A minibinder against a bacterial iron-molybdenum cofactor biosynthesis protein

The starting design, a 94-residue minibinder, lay with its first and third helices against a bacterial dinitrogenase iron-molybdenum cofactor biosynthesis protein.

Target: MKPKILIPLYGSQVAPRFDLSTEVIVVNLGETLPGKREKILVLPHASPDELCRLILTEKVDVVICGGIEEEYFQYLSWKRVQVIDSVIGSSKSAIQHYRNGKLLAGAILPANTID

Starting binder: NKNEKRREELYEKMLKEMPPEDRKEMKKLVKKYGKAKVKRTGINISLLIKYAKYTGNIKELKELESSGELSEVAKEVLRIFAKEAKEVIKEYSQ

Co-folded model of the target and the binder:
Amino acid sequence: MKPKILIPLYGSQVAPRFDLSTEVIVVNLGETLPGKREKILVLPHASPDELCRLILTEKVDVVICGGIEEEYFQYLSWKRVQVIDSVIGSSKSAIQHYRNGKLLAGAILPANTID
Amino acid sequence: NKNEKRREELYEKMLKEMPPEDRKEMKKLVKKYGKAKVKRTGINISLLIKYAKYTGNIKELKELESSGELSEVAKEVLRIFAKEAKEVIKEYSQ
Repeated sequence: MKPKILIPLYGSQVAPRFDLSTEVIVVNLGETLPGKREKILVLPHASPDELCRLILTEKVDVVICGGIEEEYFQYLSWKRVQVIDSVIGSSKSAIQHYRNGKLLAGAILPANTID
Repeated sequence: NKNEKRREELYEKMLKEMPPEDRKEMKKLVKKYGKAKVKRTGINISLLIKYAKYTGNIKELKELESSGELSEVAKEVLRIFAKEAKEVIKEYSQ
């Protein structure tokens, strides 16, 4: 079974701060239709409580993020959402490394791995 | 699990790269606030410094340094990293 992934964004990068992100990409790795695999969702303002709620309502299995405060890390873990934190790199590279089974917390990903 | 082992490794590496006096200050903060909060905060601040170094984007690091809305733990850990943070900001502001 293929998971659903959420990545807080800062432009094309994994957001360095979970708590300040207003834009996320949701990737459904189980989806085969091109137009339904990915979607961008926007929050009206930075709210880690609202982001956690979005993660749960979207039934996200895995969050790939940068820095995350302990409170939210523990909350998501308690809700059985896997958190792969402290990632630096493009969101596209992070998704690829995750799909290849190579993404761990603390990863610093090479620039332009798919250009 | 593998990710928790990586987080512990990140924290230990952060501590080993610090001057001994700063490492002692971090350990005092662990006694005061608990390891989980201090470890997470240290990793997060260290990440912002790395992010600035790897991307050249100091915006988030500058916001953290000038912020008036930091937790007590974050204020104290940031003080320990203050010299390194200021050096990185200065390097990329020119």

Helix 1 ran alongside target residues L104 to G106, while helix 3 stretched from the target's acidic E70 and D85 to its nonpolar P16 and I88. All structures and binding effects here are computed estimates, presumably reasonable but not measured.

Each design added paired mutations to the incumbent, the best binder so far, so individual effects could only be inferred. Throughout, mutated residues are the binder's and their contact partners are the target's.

The first design combined N3I and L48D. N3 had hydrogen-bonded to the A105 backbone, and L48 had rested against P16 and R17. With these mutations, the binder was predicted to grip far worse. I3 moved to F73 and D48 formed a salt bridge with R17, apparently poor compensation for the lost hydrogen bond and leucine packing.

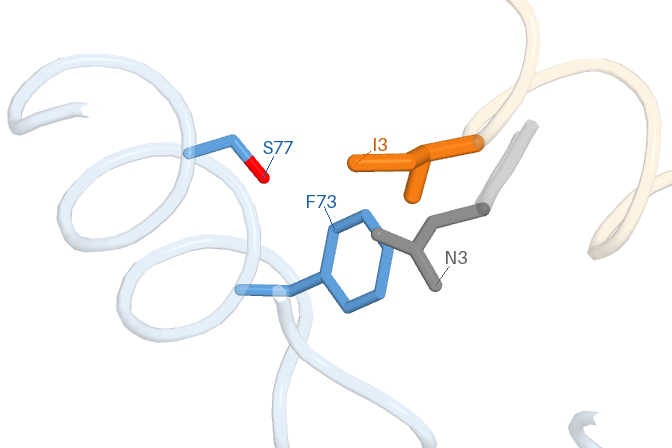
N3I near target F73 and S77, with the old binder overlaid on the new pose, the old side chain gray, the new orange and target residues blue. In every panel, a dashed line is a polar contact in that particular model; a bond that most other predictions lack is treated as absent in the text.

Next came A36V and Y54Q. A36 had grazed E70, while Y54 had covered I88 and I108. The pair was predicted to be detrimental to binding. V36 reached E70, but Q54 lost I108, suggesting that a ring suited the two isoleucines better than an amide.

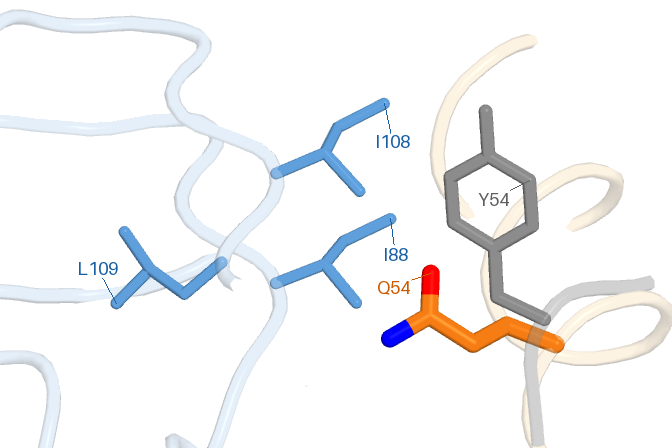
Y54Q beside target I88, I108 and L109.

R7V and L47Q replaced an arginine that bonded to D85 and the V83 backbone, and a leucine touching G66, S86 and I88. The computed outcome was a loss of binding. Q47 bonded to the S86 backbone, but V7 kept only a contact with F73, and its missing polar bonds probably mattered.

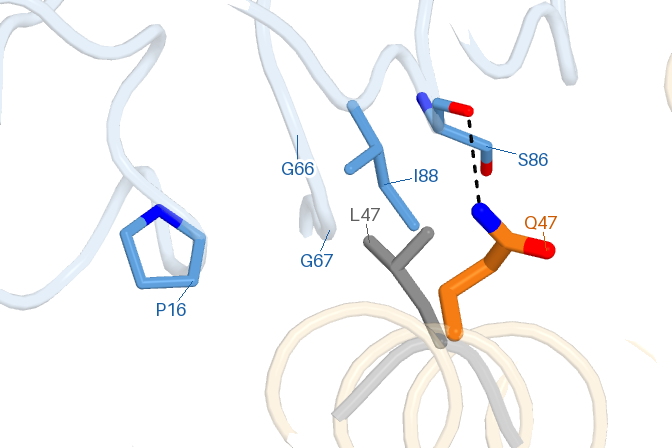
L47Q among target G66, S86 and I88.

N3Q and L47T lengthened the amide at A105 and shortened the side chain against G66, S86 and I88. The binder was predicted to grip better, and became the incumbent. Q3 bonded to the backbones of both L103 and A105 and lay against I84 and L104, while T47 retained S86 and I88. The binder's R6 also gained a bond to the A105 backbone. Glutamine's extra reach plausibly secured this loop, although threonine may have contributed.

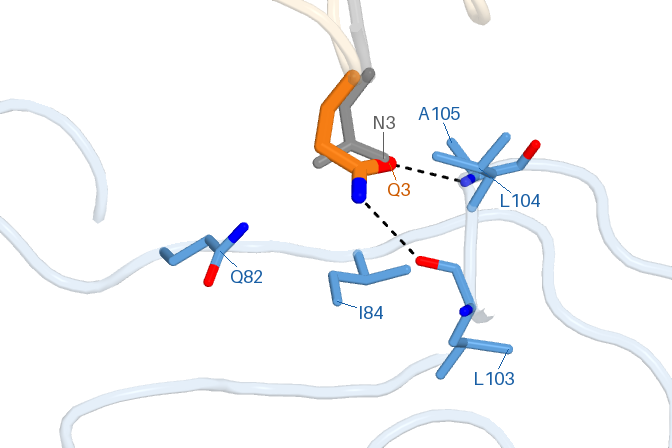
N3Q beside target I84, L103, L104 and A105.

On this new incumbent, L48P and K50S altered a leucine touching R17 and a lysine skimming I88 and I108. They were predicted to be highly detrimental. The binder shifted, P48 met I88, and S50 had no lasting partner. Proline, lacking a backbone hydrogen donor, probably disturbed helix 3.

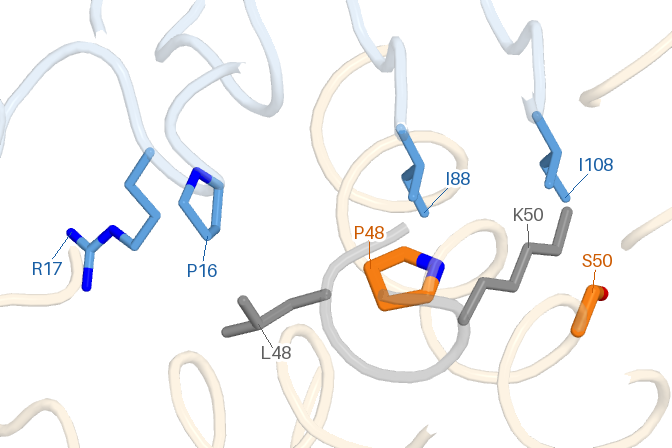
L48P and K50S near target P16, R17, I88 and I108.

R7D and Y54D put acids in place of the arginine paired with D85 and the tyrosine over I88 and I108. The modelled outcome was a large loss of binding. D7 faced the like charge of D85, and D54 scarcely reached I108, so repulsion likely compounded lost packing.

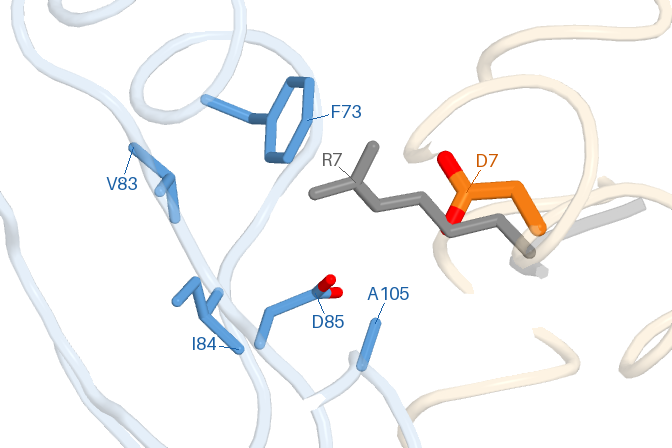
R7D near target F73, V83 and D85.

Q3Y and R40Y replaced the glutamine holding L103 and A105 and the arginine bridging E70 and D85. The predicted grip was much weaker. Y3 lay against Q82, and Y40 against E70 and F73. Ring packing seemingly could not replace the hydrogen bonds and salt bridges.

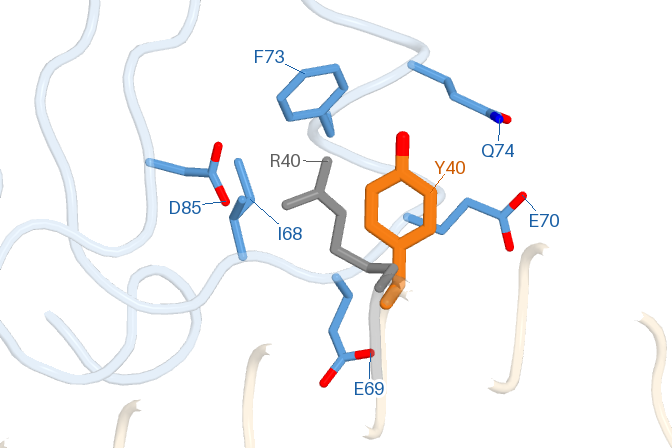
R40Y near target E70, F73 and D85.

R7S and Y51K changed the arginine at D85 and the tyrosine spanning P16 and I88. Together they were predicted to harm binding greatly. In a shifted pose, S7 only brushed A105, and K51 traded P16 for I108. Both helices had presumably lost an anchor.

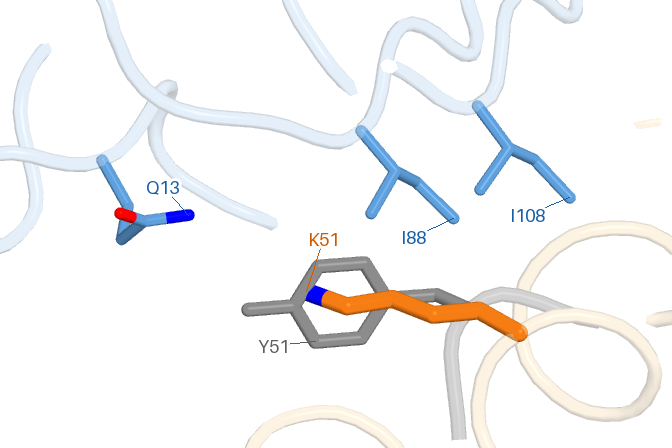
Y51K near target Q13, I88 and I108, with the old binder overlaid on the new pose.

A36L and L48K enlarged the alanine near E70 and added a charge where leucine had met R17. The computed result was a steep loss of binding. L36 remained peripheral, while K48 sat beside R17, which probably repelled it. The binder's R40 also lost its bridge to D85.

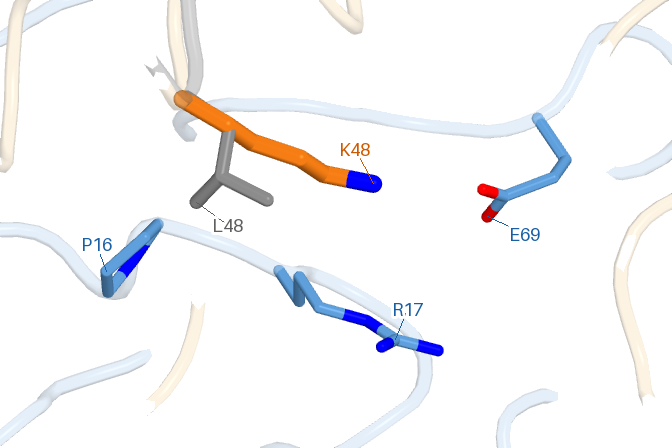
L48K near target P16, R17 and E69.

Q3K and A36Y exchanged the glutamine bonded to L103 and A105 and the alanine bordering E70. The binder was expected to hold far less well. K3 turned to F73 and Q74, and Y36 added almost no contact. Leaving the loop backbone was the likely cost.

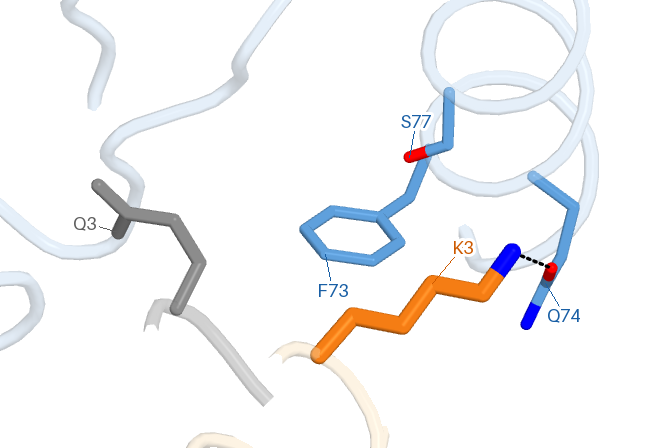
Q3K near target F73, Q74 and S77, with the old binder overlaid on the new pose.

Q3M and Y51Q removed the same loop-binding amide and the ring over P16 and I88. They were predicted to be very damaging. The binder moved and neither new residue found a stable partner, suggesting that each site had lost the chemistry it favored.

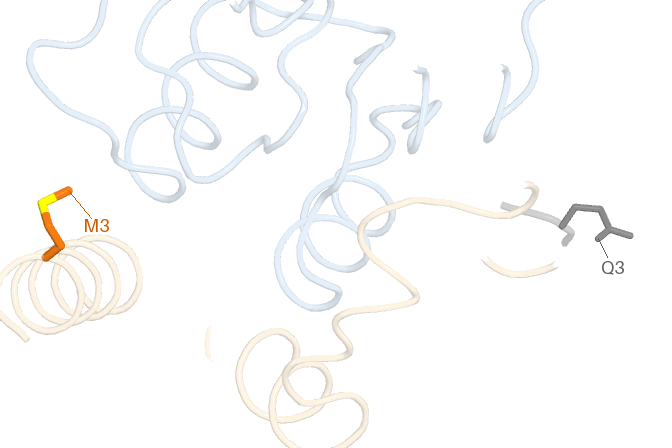
Q3M with the old binder overlaid on the new pose and no target residue close enough to draw.

E60P and S67D altered a helix 4 glutamate touching P16 and a loop serine with no regular partner. The predicted outcome was a gain in binding, and this design became the incumbent. P60 nestled against both Y10 and P16, while D67 formed a salt bridge with R17 despite the nearby acidic D19. Broader nonpolar contact, the new charge pair, or both could explain the gain.

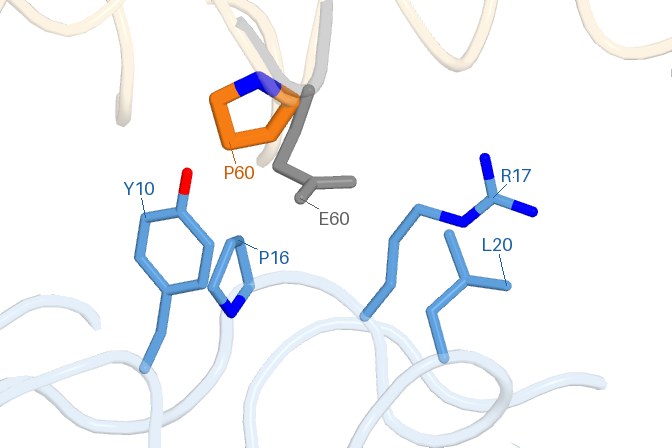
E60P beside target Y10, P16, R17 and L20.

Against that background came R6V and R40D. R6 had held L104 and A105, and R40 had bridged E70 and D85. The modelled grip weakened. The pose changed, V6 made only glancing contact, and D40 bonded to the E70 backbone. Placing an acid beside that glutamate probably added repulsion to the loss of both salt bridges.

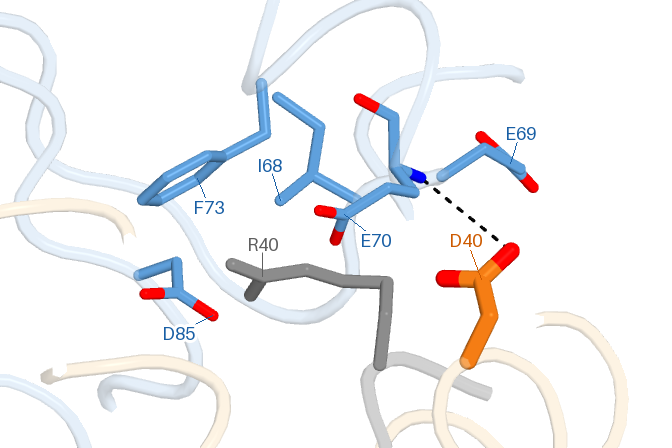
R40D near target E69, E70 and D85.

N44Q and K50Q changed an asparagine bonded to the I68 backbone and a lysine at the edge of I88 and I108. The pair was predicted to impair binding. Q50 hardly met I88, and Q44 still touched G67 but lost the hydrogen bond, perhaps because it was too long.

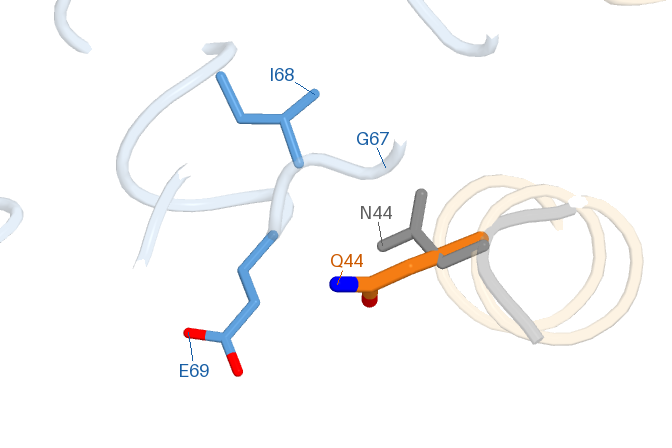
N44Q beside target G67, I68 and E69.

T47Q and L64W enlarged a threonine against S86 and I88 and a leucine just reaching R17. The computed outcome was a large loss of binding. Q47 added a bond to the S86 backbone and W64 leaned on R17, so the contacts did not explain the result.

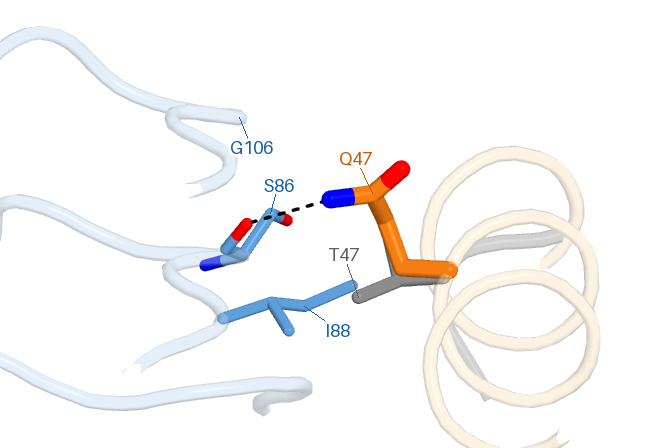
T47Q near target S86, I88 and G106.

N44Q and L48K were then combined, replacing the asparagine bonded to I68 and the leucine on P16 and R17. The binder was predicted to grip much worse. Q44 again missed the bond, and K48 merely grazed P16 and I88, probably loosening adjacent turns of helix 3.

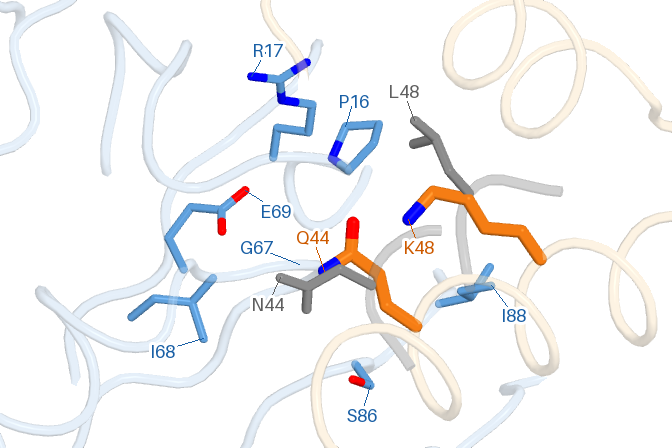
N44Q and L48K near target P16, R17, I68 and I88.

K59Y and P60D replaced a lysine brushing Y10 and the proline against Y10 and P16. They were predicted to be unfavorable for binding. Y59 engaged Y10 no better, and D60 kept only P16, consistent with proline having supplied useful packing.

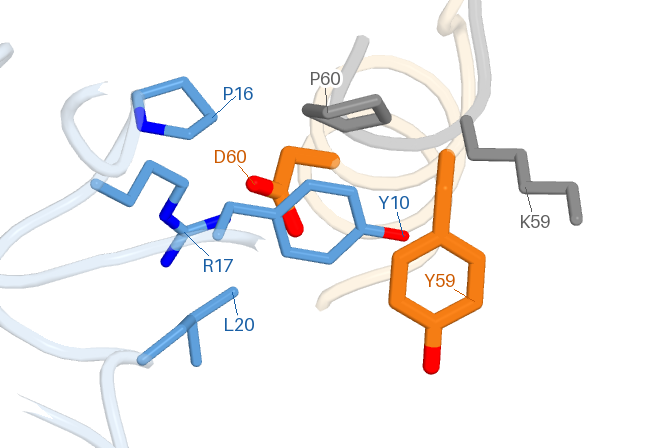
P60D and K59Y near target Y10 and P16.

L48I and Y51N changed the leucine on P16 and R17 and the tyrosine on P16 and I88. The modelled result was a loss of binding. I48 gave up P16, while N51 kept both partners but offered less nonpolar surface, which may have weakened the patch.

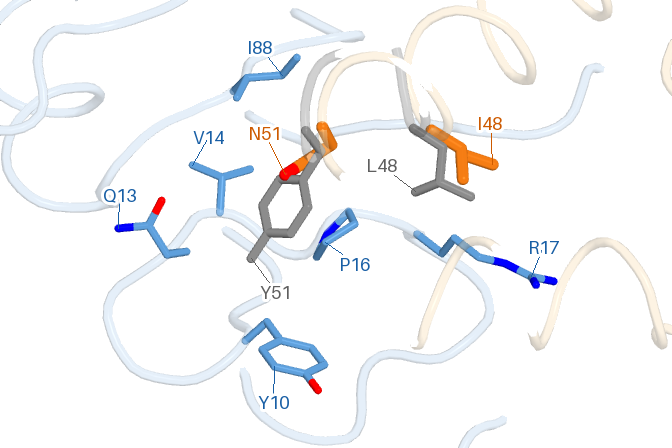
Y51N and L48I near target P16, R17 and I88.

The best design overall carried N3Q, L47T, E60P and S67D, and was predicted to bind far better than the start, with a confidently modelled interface.

Final binder: NKQEKRREELYEKMLKEMPPEDRKEMKKLVKKYGKAKVKRTGINISTLIKYAKYTGNIKPLKELESDGELSEVAKEVLRIFAKEAKEVIKEYSQ

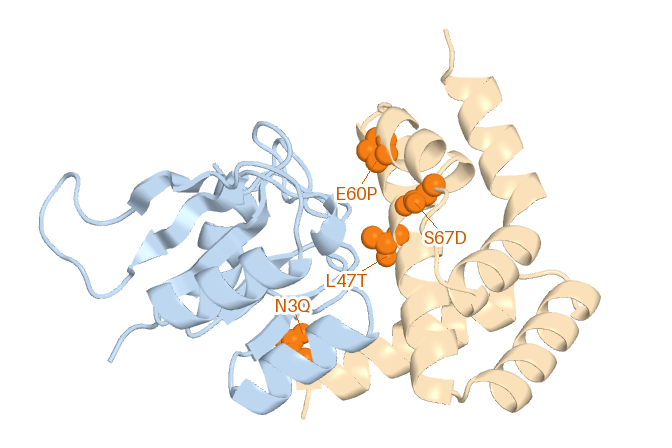
The final complex, with the target pale blue, the binder pale orange and side chains differing from the start as orange spheres.

The predictions favor a binder with arginines at 7 and 40 facing the target's D85 and E70, and with amides sized to reach its backbone: glutamine at 3 for L103 and A105, supported by arginine at 6, and asparagine at 44 for I68. Across the target's Y10, P16, I88 and I108, they favor compact threonine at 47, leucine at 48, tyrosines at 51 and 54, and proline at 60, with aspartate at 67 meeting R17 nearby. As far as paired mutations can show, they disfavor acids at 7 or 40, charge or proline at 48, glutamine at 44 or 47, and exchanging either tyrosine for a nonaromatic polar residue.